# Nanobody design review: holo-[acyl-carrier-protein] synthase

The target is holo-[acyl-carrier-protein] synthase from Veillonellaceae, the enzyme that attaches phosphopantetheine to acyl carrier protein. The site spans strands, helices and adjoining loops, mixing hydrophobic side chains with charged groups and exposed backbone.

Target sequence, possibly one domain of the protein: MRCGIDIVQISRIEDMSMNHEKSLSRFFTEREIMYCRQRVRGQYASLAGIFAAKEAFFKALGTGFRKGKWTEVEIDHTDMGAPFFVFYGYYNQTAMALSGYMPALSISHDGDYAVAQVVWEIS

Starting nanobody: EVQLVESGGGLVQPGRSLTLSCAASGFTVSDYTMGWYRQAPGKQRELVAAITRGETFYADSVKGRFTISRDNAKNSIYLQMNSLRPEDTALYYCAANNYRYDRRMYWGQGTQVTVSS

Co-folded model of the target and the binder:
Amino acid sequence: MRCGIDIVQISRIEDMSMNHEKSLSRFFTEREIMYCRQRVRGQYASLAGIFAAKEAFFKALGTGFRKGKWTEVEIDHTDMGAPFFVFYGYYNQTAMALSGYMPALSISHDGDYAVAQVVWEIS
Amino acid sequence: EVQLVESGGGLVQPGRSLTLSCAASGFTVSDYTMGWYRQAPGKQRELVAAITRGETFYADSVKGRFTISRDNAKNSIYLQMNSLRPEDTALYYCAANNYRYDRRMYWGQGTQVTVSS
């Protein structure tokens, strides 16, 4: 069993979005950006939650971010709004080498902070 | 019940080509990340090629020689392997992850590819 947790300041993500627009595409997929922008009052909290989810994944992986791209770790949502991972490229390879299960993900936010937790059964 | 059935393996000479097939049942291949993995004796299983929502990925060792494709009408994926080398000798597995509904990876039984003169 592996786990990872990360907390991200929402205002930091807001600053990135407004002042460093090219940086968004380094960390977020188009699907993630589109999802968040549809949430009028919650777009930066959602982006921060997604960023925290990627950080939590890299902590659960045990190596941090090393190769590949941040956009190879994508967070999508079910119709009920539950978050889940979609992997591409190097991080698809890395995740599948470690486990026959996808990592479980939970995201929450309050005030100026978003938190994500990853729990991952390794088999 | 999810099932993945590989076929198309065999013995071939270096420099020749093979096409592997993986027929899926119990789910729709376009709803999943699909991939080909291989395992040579005494080595760890490694990802060879994958397709996630239409985007393809290849291991460096096979890039330019192997092509993954998906046929939604036949609910199948394929691996076209060109310019085969002895180091491509391995048991090849079809795999799927069901990121939408089930966090479990599904594996086929594998098909053997042997590249030898």

All structures are computed, as is every verdict on whether a substitution helps, harms or maintains binding; nothing is measured. Numbering is sequential along each chain and follows no antibody scheme.

Initially, binder CDR2 meets the target's Phe87–Tyr90 stretch and its acidic Glu74 and Asp76. CDR3 lies against target Phe84, Val86, Met96 and the Gly100–Ala104 segment, while framework Tyr37 and Leu47 touch target Met96 and Gln93, respectively. Each candidate is built on and compared with the baseline, the best design so far.

## 1. R103F

R103F, in CDR3, leaves predicted affinity about the same. Binder Arg103 makes a backbone-to-backbone hydrogen bond with target Met102 and touches Ala104. Phenylalanine instead bonds to the backbone of target Gly100 and rests among Phe87, Ala95, Met96, Tyr101 and Met102. Meanwhile, binder Thr52 and Met105 lose their hydrogen bonds to the target backbone, so gains and losses plausibly cancel. The starting design remains the baseline.

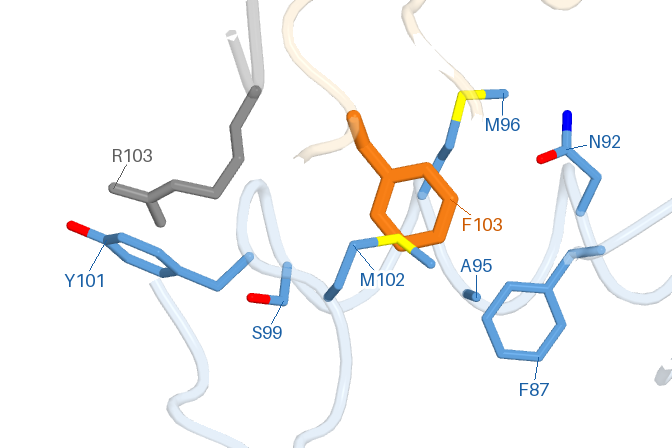
R103F near target Phe87, Met96 and Met102, with the old binder laid onto the new pose (old side chain gray, new orange, target residues blue). Throughout, dashed lines are the polar contacts of just the one model drawn; the discussion ignores those that don't recur across predictions.

## 2. M105I

With M105I in CDR3, computed binding goes up sharply. Isoleucine keeps methionine's contacts with target Met96 and Gly100, including the backbone hydrogen bond to Gly100, and adds Tyr101. Binder Trp107 now also reaches target Met96, and binder Arg53 gains a hydrogen bond to target Tyr88. The branched, less flexible side chain may seat CDR3 better against this hydrophobic patch. M105I is carried forward.

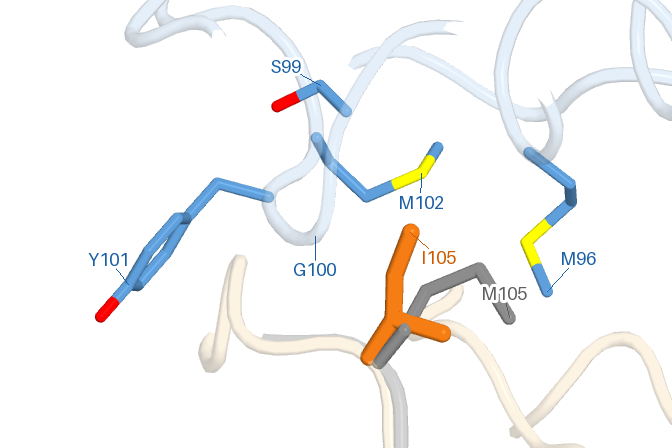
M105I beside target Met96, Gly100, Tyr101 and Met102.

## 3. F57T and R100N

Combining F57T in CDR2 with R100N in CDR3 is expected to enhance affinity. Binder Thr57 touches target Gly89 as phenylalanine does, while binder Asn100 only grazes target Thr78 and Phe84, giving up arginine's firmer contact with Phe84. These contacts do not explain the gain, and neither substitution can be credited alone. Both enter the baseline.

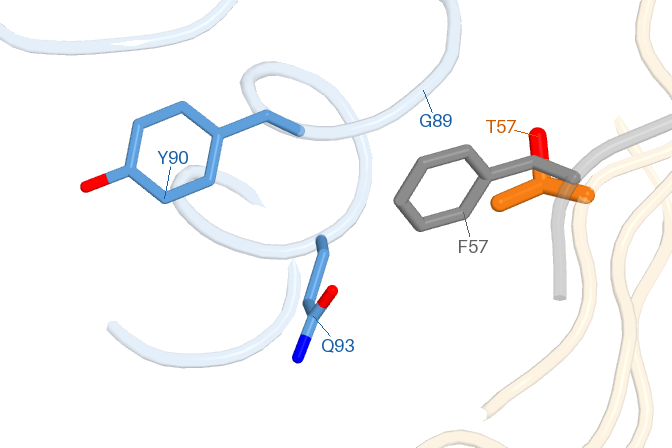
F57T beside target Gly89, Tyr90 and Gln93.

## 4. Y99P and I105F

The CDR3 pair Y99P and I105F gives a much poorer predicted binder. Proline retains target Phe84 but not Val86, and phenylalanine keeps the same partners as isoleucine. Nearby, binder Asn97 loses its hydrogen bond to target Asn92 and its contact with Met96, and binder Arg103 loses a hydrogen bond to the target Met102 backbone. Proline's constrained backbone or phenylalanine's bulk could distort the loop. Neither is kept.

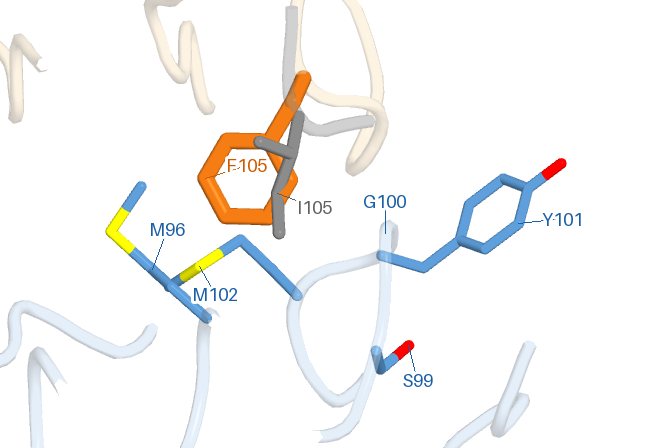
I105F against target Met96 and the Ser99–Met102 loop.

## 5. R53K and Y99K

Predicted affinity is far lower with R53K in CDR2 and Y99K in CDR3. Binder Arg53 forms salt bridges with target Glu74 and Asp76, hydrogen-bonds to Tyr88, and lies against Val86 and the like-charged Arg31. Lysine retains only the Asp76 bridge. Binder Lys99 touches target Phe84 but not Val86, and binder Thr52 loses its bond to target Phe87.

New links from binder Tyr37 to target Asn92 and from binder Glu55 to target Arg31 do not compensate. Lysine probably cannot match arginine's broad guanidinium group, although the substitutions are not separated here. The baseline stands.

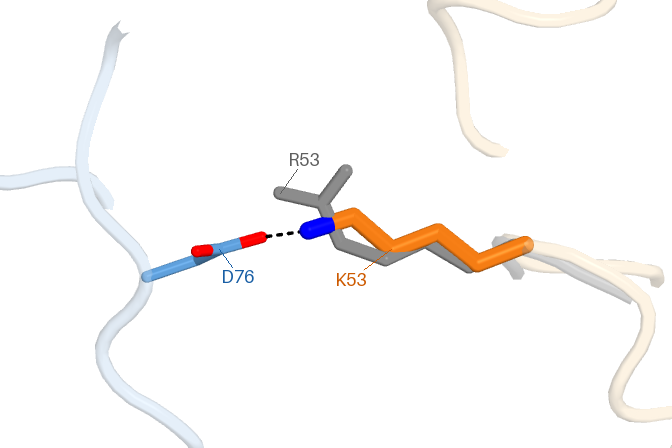
R53K beside target Asp76, with the old binder superimposed on the new pose.

## 6. T33L and T57S

The candidate carrying T33L in CDR1 and T57S in CDR2 underperforms severely in silico. In the baseline, binder Thr33 just brushes target Phe87 and Asn92, and binder Thr57 rests on target Gly89. The variant cannot be placed reliably, so its contacts are unknown. Leucine may crowd the interface, or threonine's methyl group may be missed at position 57. Both substitutions are dropped.

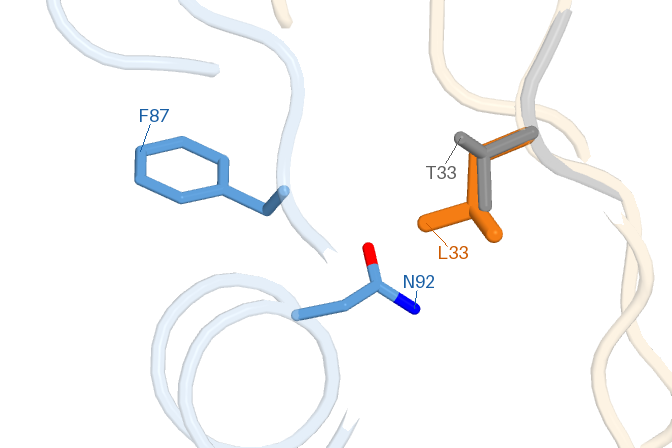
T33L near target Phe87 and Asn92, with the variant laid onto the earlier pose.

## 7. N100D

N100D, in CDR3, is expected to reduce affinity. Binder Asn100 has only glancing contact with target Thr78 and Phe84, and aspartate holds no consistent contact. So small a loss explains little, but a negative charge may be unwelcome on a surface that includes target Asp76. Asparagine stays.

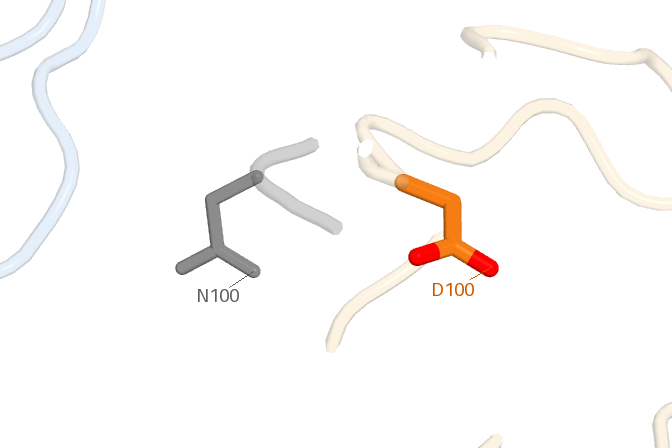
N100D with the old binder laid onto the new pose and no target residue near enough to draw.

## 8. T52L and N97L

Computed binding goes down steeply with T52L in CDR2 and N97L in CDR3. Binder Thr52 hydrogen-bonds to the target Phe87 backbone and touches Tyr88, whereas its replacement meets Phe84. At binder position 97, leucine keeps target Met102 but loses Met96 and the hydrogen bond to Asn92. The nanobody shifts, breaking the salt bridge between its Arg53 and target Glu74. Leucine's side chain cannot hydrogen-bond, so one or both polar residues probably help set the pose. The baseline is unchanged.

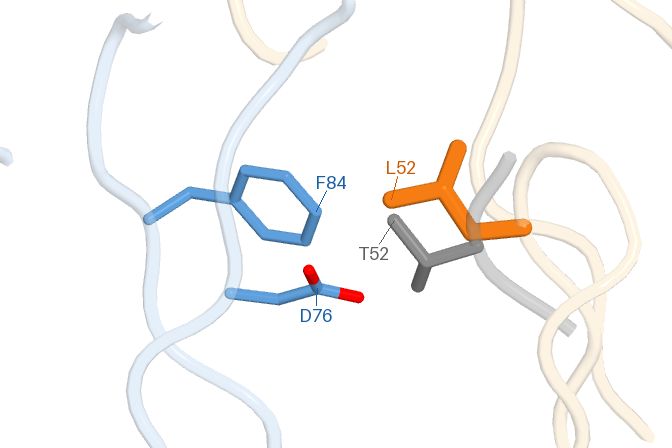
T52L near target Asp76 and Phe84, with the old binder overlaid on the new pose.

## 9. R53L

R53L, in CDR2, makes a far poorer predicted binder, and no dependable pose emerges. Leucine can supply neither arginine's salt bridges to target Glu74 and Asp76 nor its hydrogen bond to Tyr88. This single substitution suggests that those interactions outweigh any repulsion from target Arg31. Arginine is retained.

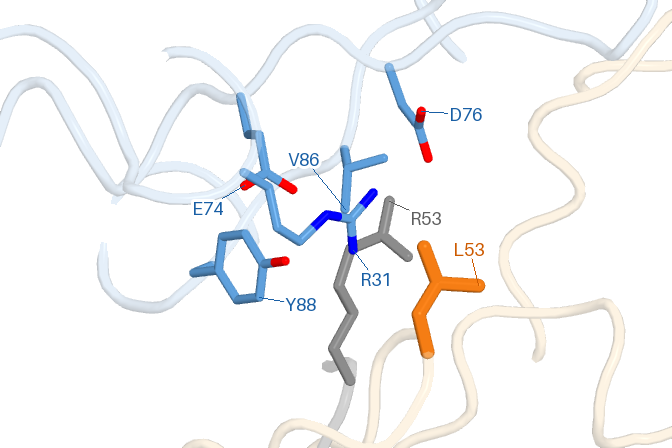
R53L with target Arg31, Glu74, Asp76, Val86 and Tyr88.

## 10. A95W

At the base of CDR3, A95W is expected to reduce affinity greatly. Binder Ala95 scarcely reaches target Met96, and tryptophan does make fuller contact. However, binder Asn97 loses its hold on target Asn92 and Met96, and binder Arg53 loses its hydrogen bond to target Tyr88. The large ring appears to displace its neighbors, and it is not adopted.

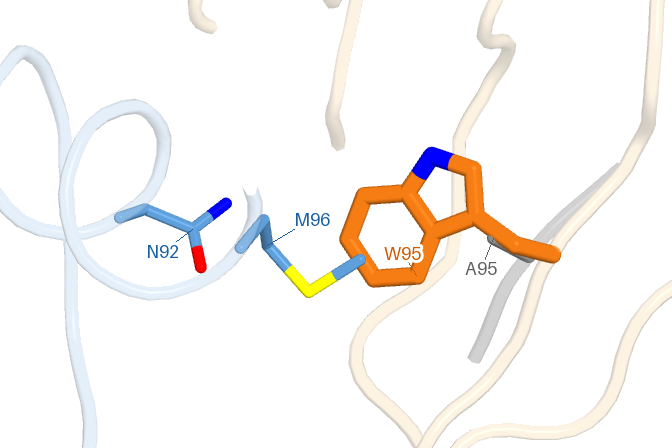
A95W beside target Asn92 and Met96.

## 11. R104Q

Predicted affinity is much lower after R104Q in CDR3. Both side chains lie against target Tyr101, but neighboring binder Arg103 loses the salt bridge it makes to target Glu121 in the baseline. Binder Arg104 may act indirectly, through loop shape or favorable charge, and it stays in place.

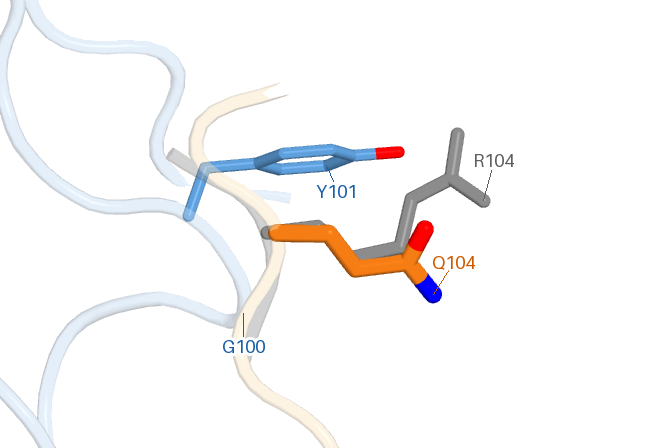
R104Q next to target Gly100 and Tyr101.

## 12. Y99A

The CDR3 substitution Y99A outperforms the baseline in silico. Binder Tyr99 contacts target Phe84 and Val86, whereas alanine contacts Phe84 and Met102. The hydrogen bond to target Asn92 passes from binder Asn97 to binder Tyr37. Some packing is also lost, between binder Asn97 and target Met96 and between binder Arg103 and target Met102.

A small side chain may let the loop settle without the constraint of proline or the charge of lysine, though those two appear only alongside other substitutions. Y99A joins the baseline.

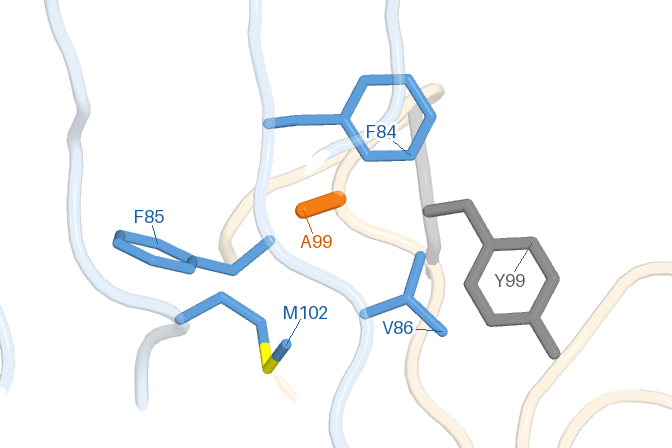
Y99A among target Phe84, Phe85, Val86 and Met102.

## 13. N100Y and R104P

Together, N100Y and R104P in CDR3 send computed binding far down. In this baseline, binder Asn100 rests on target Phe84 and binder Arg104 on target Tyr101; the variant has no trustworthy pose to compare. Proline could disturb the backbone hydrogen bonds on either side of it, or tyrosine could be too bulky. Neither is carried forward.

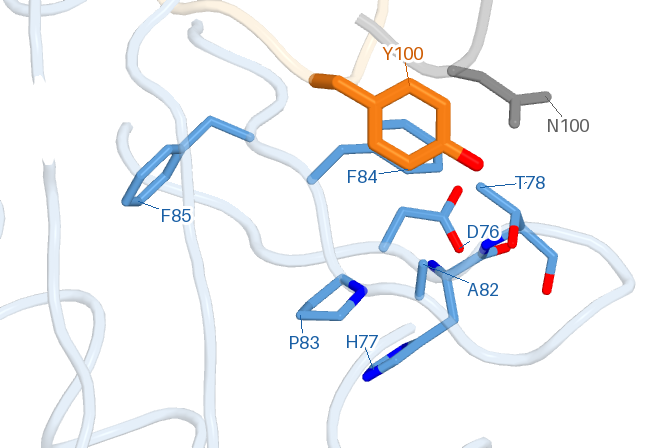
N100Y near target Asp76, Thr78 and Phe84, with the variant placed on the earlier pose.

## 14. R103Q

R103Q, in CDR3, underperforms by a wide margin in silico. Glutamine preserves the backbone pairing with target Met102 and the contact with Ala104. It loses arginine's additional hydrogen bond to the Met102 backbone and its salt bridge to target Glu121, which probably explains the drop. Phenylalanine's neutral result on the starting design may reflect alternative packing that glutamine does not provide. The baseline keeps Arg103.

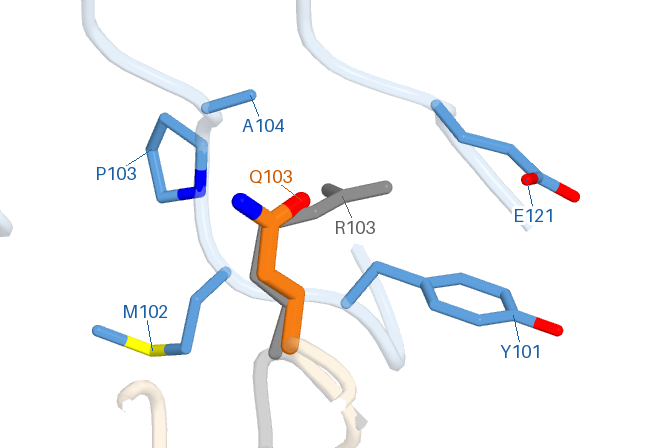
R103Q beside target Met102, Ala104 and Glu121.

## 15. R53L and N100D

Pairing R53L in CDR2 with N100D in CDR3 gives far lower predicted affinity and no reliable placement. In the baseline, binder Arg53 bridges target Glu74 and Asp76, and binder Asn100 touches target Phe84. Each substitution is unfavorable alone on the previous baseline, and both plausibly worsen the charge match with this acidic patch. The pair is discarded.

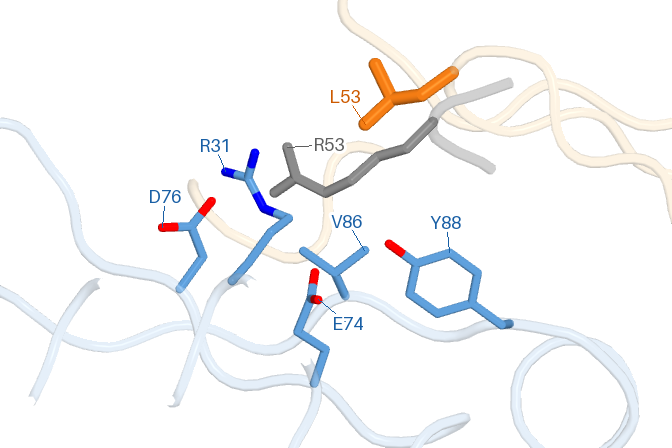
R53L near target Arg31, Glu74, Asp76 and Tyr88, with the variant overlaid on the earlier pose.

## 16. T52E

T52E, in CDR2, is expected to reduce affinity drastically. Binder Thr52 hydrogen-bonds to the target Phe87 backbone and sits against Tyr88, while the variant's position is too uncertain to assign contacts. Glutamate is longer, charged and lacks threonine's hydroxyl donor, so it probably fits poorly this close to the backbone. Threonine stays.

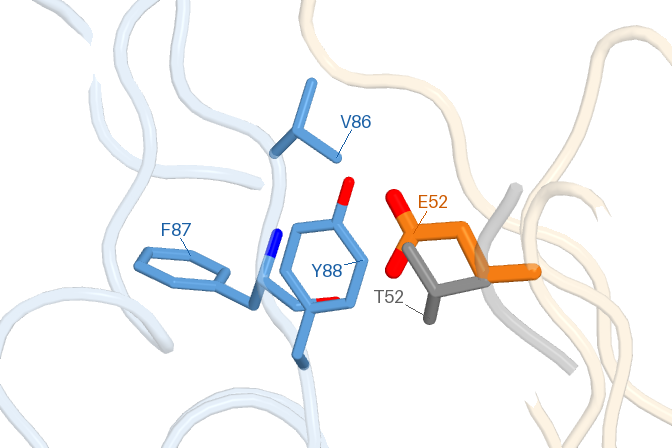
T52E near target Val86, Phe87 and Tyr88, with the variant superimposed on the earlier pose.

## The resulting design

The best design overall is candidate 12, which carries F57T, Y99A, R100N and M105I. It is a far better predicted binder than the start, and its interface is modelled with confidence.

Final nanobody: EVQLVESGGGLVQPGRSLTLSCAASGFTVSDYTMGWYRQAPGKQRELVAAITRGETTYADSVKGRFTISRDNAKNSIYLQMNSLRPEDTALYYCAANNANYDRRIYWGQGTQVTVSS

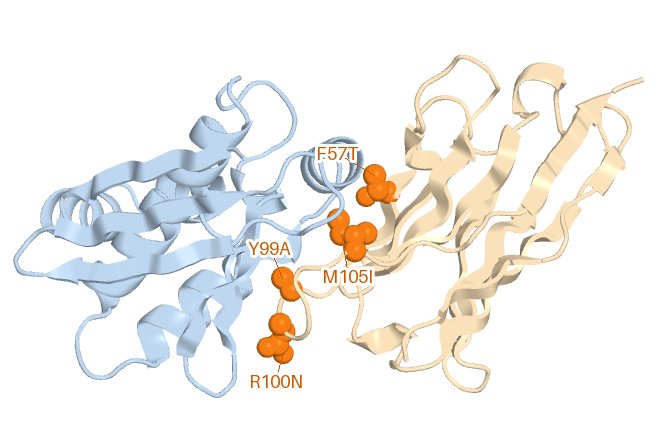
The whole final complex, with the target pale blue, the binder pale orange and side chains that differ from the start as orange spheres.

## What this target wants from a binder

In CDR2, the predictions favor arginine at binder position 53, bridging target Glu74 and Asp76, and a small hydrogen-bonding threonine at 52, against the target Phe87 backbone.

In CDR3, they favor backbone pairing with target Gly100 and Met102, and a compact, branched isoleucine at binder position 105 beside target Met96 and Tyr101. Binder Arg103 reaches target Glu121 and binder Arg104 rests on target Tyr101; glutamine replaces neither well. Alanine is preferred to tyrosine at binder position 99. Binder Thr57 and Asn100 improve on the starting residues as a pair, and framework Tyr37, Leu47 and Trp107 complete the contact with the target's Asn92–Met96 helix.

The predictions disfavor leucine at binder position 53, acidic residues at 52 or 100, and tryptophan at 95. Proline at 99 or 104, phenylalanine at 105, lysine at 53, and leucine at 33, 52 or 97 also warrant caution, though that evidence comes only from paired substitutions. Overall, modest side chains that preserve the backbone hydrogen bonds and salt bridges fare better in the models than added bulk.